Q: The target is signal recognition particle 19 kDa protein from Thermoprotei: MNFFPKRILWLSYFDPNIPRRLGRRIPKKSLIRRPRPEEILEACKSLGIKCEINKEKRYPRLWYQESFMITAYYDGKKTELIKSLLKILQNIIRK

The starting nanobody, numbered sequentially along its chain, is: EVQLVESGGGLVQPGGSLRLSCAASGFPLDLAQMSWVRQAPGKGLEWVSYISLIGSTINYADSVKGRFTISRDNSKNTLYLQMNSLRAEDTASYYCARVDYSPTLFSVWGQGTLVTVSS

Backbone model:
Amino acid sequence: MNFFPKRILWLSYFDPNIPRRLGRRIPKKSLIRRPRPEEILEACKSLGIKCEINKEKRYPRLWYQESFMITAYYDGKKTELIKSLLKILQNIIRK
Amino acid sequence: EVQLVESGGGLVQPGGSLRLSCAASGFPLDLAQMSWVRQAPGKGLEWVSYISLIGSTINYADSVKGRFTISRDNSKNTLYLQMNSLRAEDTASYYCARVDYSPTLFSVWGQGTLVTVSS
């Protein structure tokens, strides 16, 4: 095993201000605002996960809003990754 | 201070069992990807097992599949390696390690615990 597979995430997954049908993957009140891309990268670093942000890619159902693509290199389930990132983001965004 | 401390090694006969422990301090184990690696006398490092953040993915080296089981107890912040049906070729120092960015890069290492499998 020489490298981790890619997991594609979208910044909209972590946006408390949109409904689940538009891409939210976290509980509505789990964050006070959508994270900035740099906060996602900080959370990835805290977990020891390589992450890349692609600002040229848009989430299909939000094509005219800023919802950047995140490539995470991680071998676990995407749902686990979302939960773990959220836990770190809650500490970062708390203030 | 971030630290990993292995224990549970010893002398065991072929076919026997041991459970290794890795006590983590300074970080929550469920927010880390973890591996066991081993080093046989006079040889290089060999990856043994991996567990993902919450544990949805667990991987083993082919040489240990079906005999070794990785697990963790988050309430004790401790990682385990249950080793069954031990063979002479399993003789090594065993290390737990926190994974950093790729399966073969590790940011934190333990001191190791020696397992000797001999008649």

A: All structures, and all judgments that binding rises, falls or holds, are computed rather than measured.

Q: Take T57S/D100Q/S102T. In CDR2, T57 hydrogen-bonds to the backbone of target D75; in CDR3, D100 and S102 graze target G48 and F4. Does this variant gain or lose affinity?

A: It gains predicted affinity and becomes the reference. S57 hydrogen-bonds to D75 itself, and binder Y50 picks up that residue's backbone. Q100 and T102 remain peripheral. Better bonding around D75 may explain the gain, though no mutation is isolated.

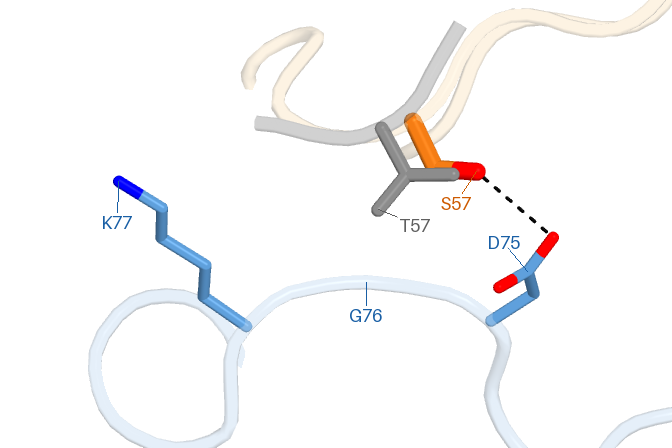
T57S beside target D75, G76 and K77, with the old side chain gray, the new orange and the target blue. Each close-up shows one of several predicted models, with close polar atoms joined by dashes; the text counts only contacts that most of the models share.

Q: In CDR2, S52 hydrogen-bonds to target E80 and L53 rests against target L47, Y74 and E80; CDR3's P103 covers target M1 through F4. Is S52N/L53P/P103S better, worse or the same?

A: Far worse, by prediction, with no reliable complex to inspect. Proline lacks a backbone NH, so it might break the hydrogen bond between L53's backbone and Y74.

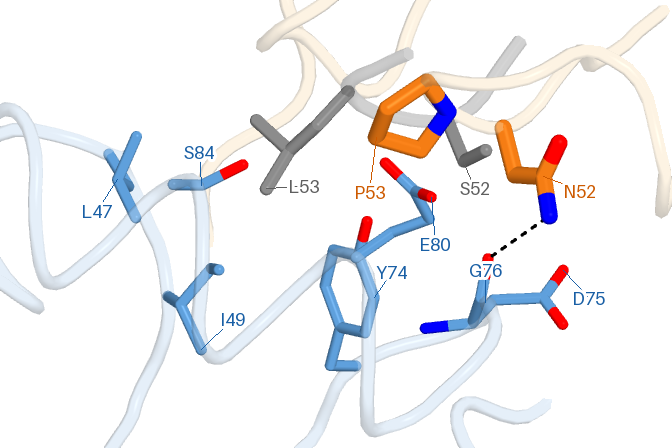
L53P and S52N near target L47, Y74 and E80.

Q: Judge L53Y/S56I/S57M/P103F. Besides L53 and P103, it replaces the serines that hydrogen-bond to target K77, E80 and D75. Does binding drop?

A: Yes, predicted binding drops steeply, and the placement is uncertain. Losing both hydroxyls while adding bulk plausibly suits this polar surface poorly.

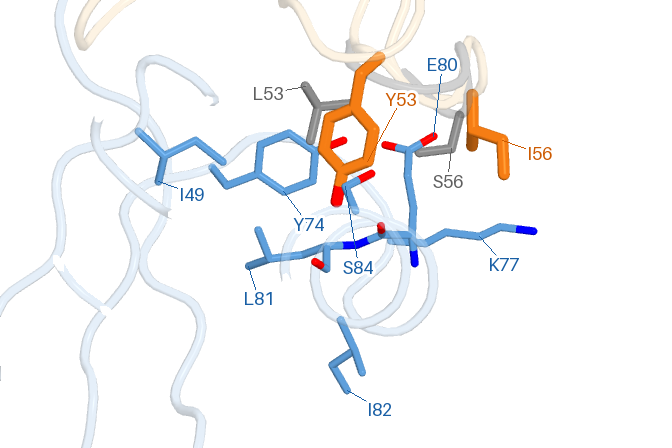
L53Y and S56I, overlaid on the reference pose, near target Y74, K77 and E80.

Q: CDR1's D30 forms a salt bridge with target K87, CDR3's Y101 lies along target G48, I49 and K50, and P103 covers the target's N-terminus. Does D30E/Y101D/P103L leave binding intact?

A: No, it is predicted to impair binding. E30 keeps the bridge. D101 keeps a backbone bond to G48 and contact with K50 but leaves I49, while L103 loses target F3. Binder Y50 also loses its D75 bond. Thinner packing could be responsible.

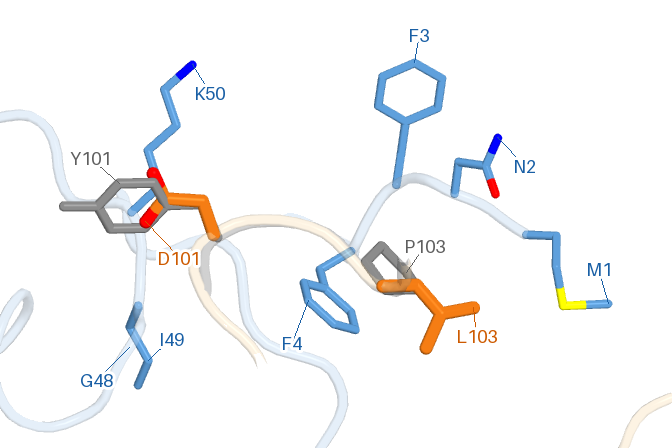
Y101D and P103L near target M1 through F4 and G48 through K50.

Q: CDR2's N59 hydrogen-bonds to target D75, Y101 lies along target G48 through K50, and T102 brushes target N2 and F4. How does N59H/Y101D/T102I affect complex formation?

A: It is predicted to leave it about unaffected, so the reference stays. H59 keeps the bond and reaches target M1, D101 again leaves I49, and I102 stays marginal. Binder D30 loses its salt bridge. Unless the other mutations compensate, Y101's ring seems dispensable, shifting suspicion for the previous loss toward P103L or D30E.

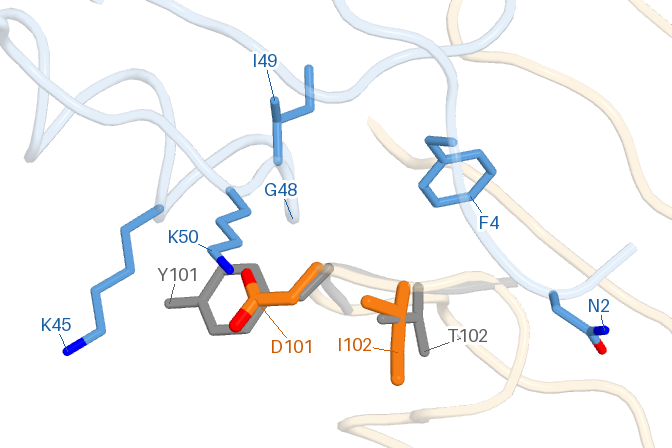
Y101D and T102I near target N2, F4, G48 and K50.

Q: Give me a call on P28D/I54G/P103R/L105E: keep, cut or indifferent? P28 and L105 have no lasting target contact, CDR2's I54 meets target E80 by packing and a backbone bond, and P103 covers target M1 through F4.

A: Keep; predicted binding improves, and this becomes the reference. R103 forms a salt bridge with target D75 and hydrogen-bonds to the backbones of M1 and N2. G54 retains the E80 bond, while D28 and E105 stay clear of the target. Binder Q33 gains a bond to target L47's backbone and L53 reaches target L81, though N59 loses its D75 bond. Arginine's reach and charge are the likeliest cause, but it is not tested alone.

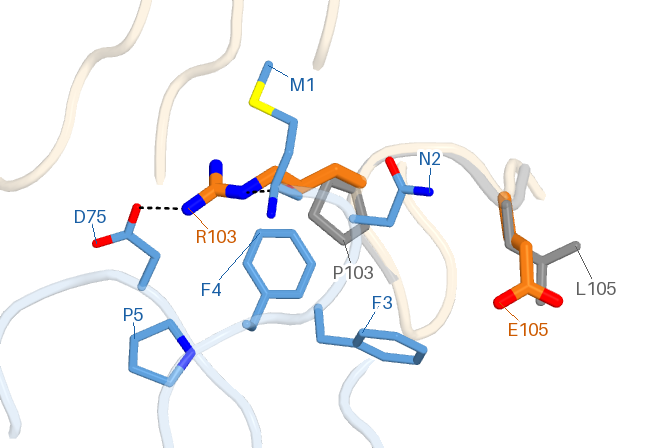
P103R and L105E with target M1, N2, F4 and D75.

Q: CDR1's L31 sits against target L47, S84 and K87, S52 bonds to target E80, N59 skims target D75, and R103 bridges to it. Does L31Y/S52N/N59I/R103H gain or lose affinity?

A: It loses predicted affinity. Y31 and I59 keep similar contacts, but N52 trades E80 for D75's backbone. H103 only touches target N2 and F4, probably being too short and too weakly charged to replace arginine.

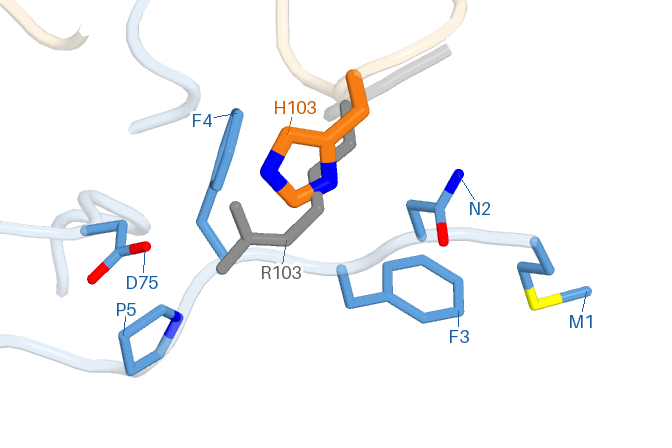
R103H near target M1, N2, F4 and D75.

Q: S57 and R103 both engage target D75, and CDR3's V99 touches target F4. Is S57A/V99I/R103K better, worse or the same?

A: Worse, in the prediction. I99 still touches F4, but A57 loses its hydrogen bond. K103 keeps the backbone bond to target N2 while missing D75 and M1. Positive charge alone seems insufficient; arginine's branched tip can donate hydrogen bonds in several directions.

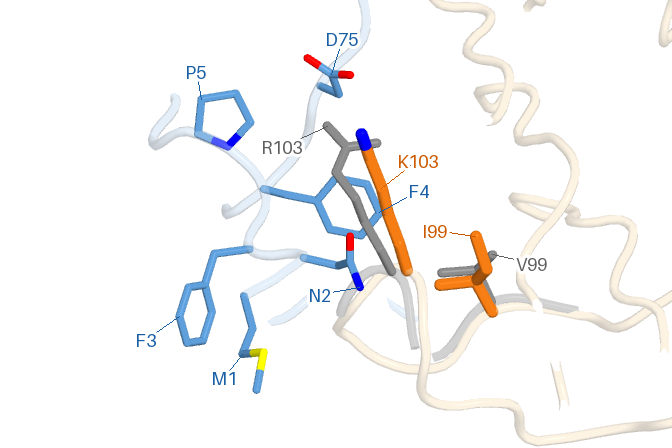
R103K and V99I near target M1, N2, F4 and D75.

Q: Judge D30W/G55N/S56L/T102I. D30 pairs with target K87, G55 and S56 bond to target E80, S56 also to target K77's backbone, and T102 now touches target F3. Does binding drop?

A: Yes, modelled binding drops sharply. I102 keeps F3, but W30 merely leans on K87. N55 and L56 lose their hydrogen bonds, and binder S52 lets go of E80 too. The acid likely needs this compact loop's backbone and hydroxyl donors.

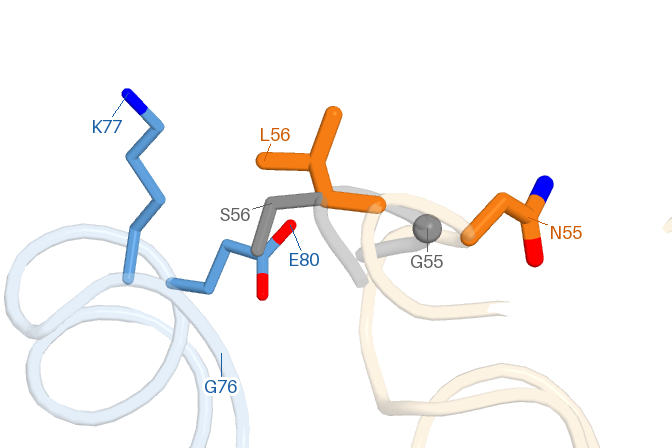
S56L and G55N near target G76, K77 and E80.

Q: S52 bonds to target E80, L53 nestles among target L47, Y74 and L81, and S57 bonds to target D75. Does S52D/L53S/S57A leave binding intact?

A: No, the predicted impairment is large. D52 and S53 both hydrogen-bond to Y74, but the leucine's packing disappears, along with the bonds to E80 and D75. New polar contacts apparently cannot replace these, and D52 adds negative charge near an acidic surface.

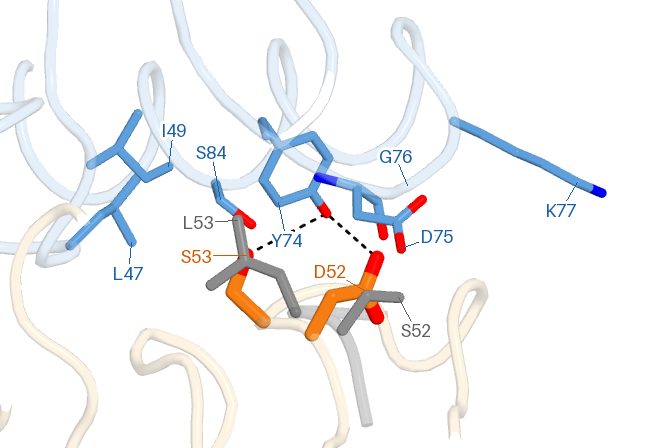
L53S and S52D near target L47, Y74 and D75.

Q: G54, G55 and S56 all hydrogen-bond to target E80, while N59 skims target D75. Predict the effect of G54L/G55V/S56R/N59R on complex formation.

A: It is predicted to be strongly disfavoured. R59 gains a salt bridge with D75, but L54 and R56 only touch E80, and V55 loses contact. Position 54 held isoleucine earlier with its bond intact, so the changes at 55 and 56 look more damaging.

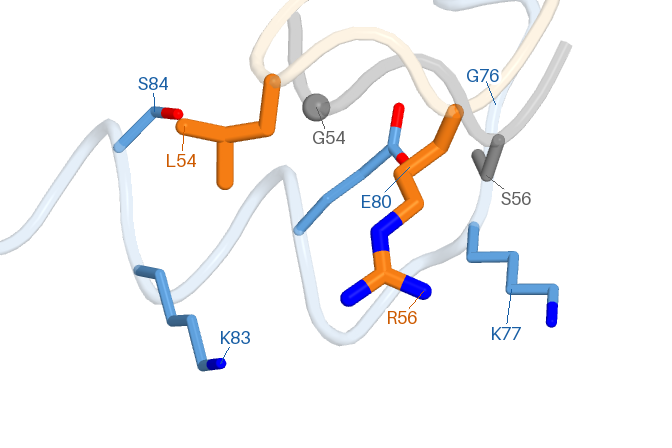
S56R and G54L near target K77, E80 and K83.

Q: L31 touches target L47, S84 and K87, S56 bonds to target K77 and E80, and R103 links target M1, N2 and D75. Is L31I/S56T/R103Y a keep, a cut or indifferent?

A: Cut; predicted binding worsens greatly. I31 swaps S84 for target I88, and T56 keeps the E80 bonds but loses the one to K77. Y103 hydrogen-bonds to D75 without the salt bridge or the bonds to M1 and N2. Those losses probably matter, though the contacts do not fully explain so large a fall.

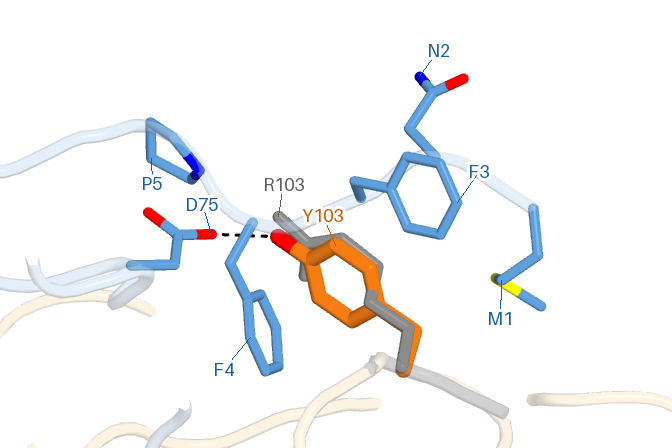
R103Y near target M1, N2, F4 and D75.

Q: S52 and L53 both lie against target Y74, and Y101 runs along target G48 through K50. Does S52T/L53V/Y101I gain or lose affinity?

A: It loses a great deal of predicted affinity, and no dependable binding mode emerges. All three replacements branch next to the backbone, which may crowd the loops. Since position 101 appeared to tolerate aspartate, I suspect the CDR2 pair more.

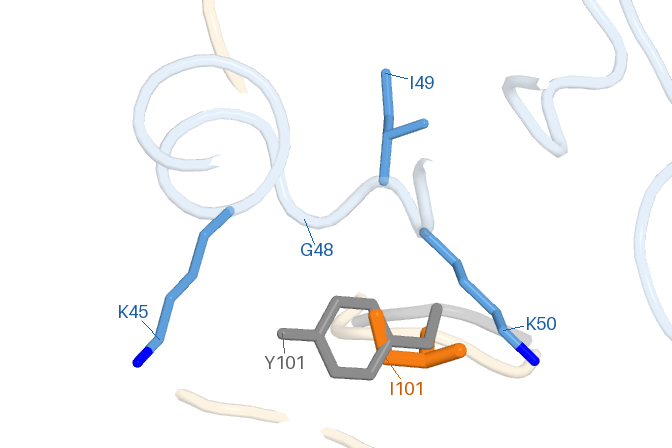
Y101I near target G48, I49 and K50.

Q: L31 contacts target L47, S84 and K87, S57 bonds to target D75, and CDR3's T104 grazes target N2. Is L31Y/S57E/T104S better, worse or the same?

A: It is predicted to be worse. E57 puts a negative charge beside D75, a likely source of repulsion. Y31 loses L47, and S104 changes little. Binder D30 and S52 also lose their links to target K87 and E80.

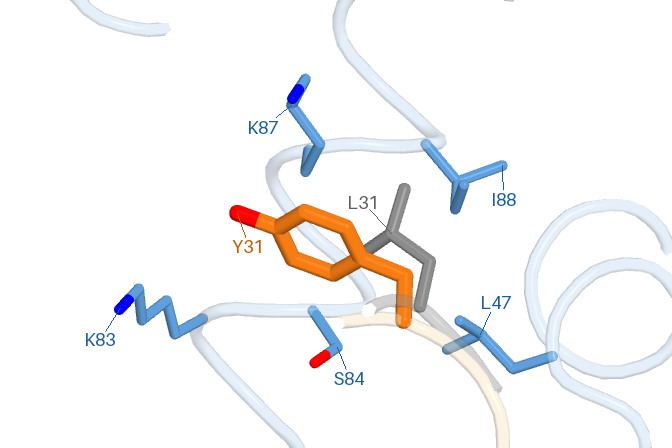
L31Y near target L47, S84 and K87.

Q: Judge L31Q/S52G/R103F. L31 touches target L47, S84 and K87, S52 meets target Y74 and E80, and R103 bridges to target D75. Does binding drop?

A: Yes, predicted binding drops heavily. Q31 keeps the same neighbours, but G52 hardly reaches Y74, and both it and binder G54 lose their E80 bonds. F103 lies against the target's N-terminus with no polar links. Weakening both acidic anchors together probably explains it.

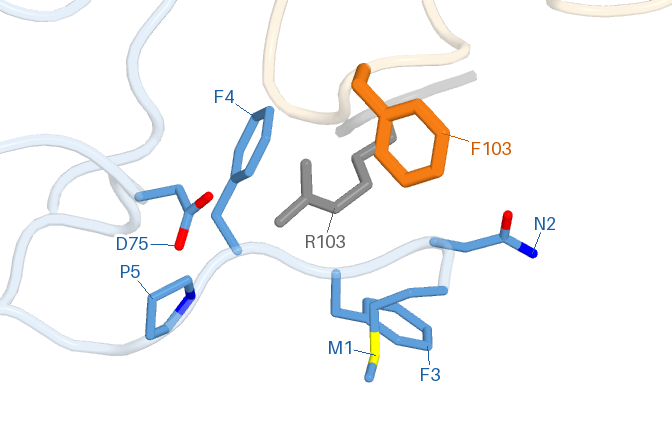
R103F near target M1, N2, F4 and D75.

Q: L31 touches target L47, S84 and K87, CDR2's Y50 touches target F4 and bonds to target D75's backbone, and T102 meets target F3. Does L31V/Y50W/T102N leave binding intact?

A: No, the modelled damage is severe. V31 loses S84, N102 loses F3, and W50 keeps its packing but not its bond. Binder S57 shifts to D75's backbone, and D28 gains a bridge to target K87. Looser packing and a disturbed D75 network may be responsible.

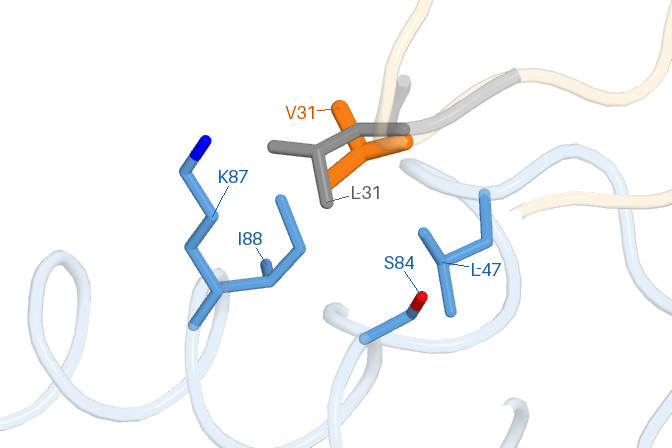
L31V near target L47, S84 and K87.

Q: Which design comes out best overall?

A: The one carrying T57S/D100Q/S102T and P28D/I54G/P103R/L105E. It is predicted to bind far better than the start, with a confidently modelled interface.

Its sequence is: EVQLVESGGGLVQPGGSLRLSCAASGFDLDLAQMSWVRQAPGKGLEWVSYISLGGSSINYADSVKGRFTISRDNSKNTLYLQMNSLRAEDTASYYCARVQYTRTEFSVWGQGTLVTVSS

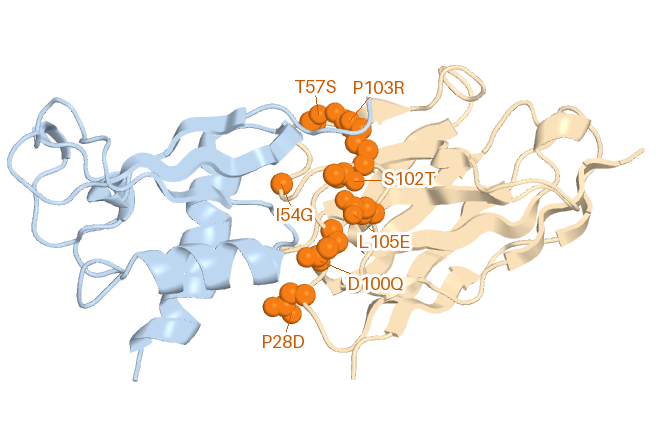
The final complex, with the target pale blue, the binder pale orange and mutated side chains as orange spheres.

Q: What does this target want from a binder?

A: The predictions favour hydrogen-bond donors around two target acids. E80 takes a compact CDR2 loop with S52, G54, G55 and S56. D75 takes Y50, S57 and R103, whose arginine also ties down the target's N-terminus. Leucines at binder 31 and 53 suit the hydrophobic patch around target L47, with V99 against target F4. Binder positions 59, 101 and 102 appear more forgiving, as does D30's salt bridge.

The predictions discourage bulk at 55 and 56, acids at 52 or 57, and replacing L53 or R103, even with a similar residue. Because the mutations always come in groups, each single-position preference remains an inference.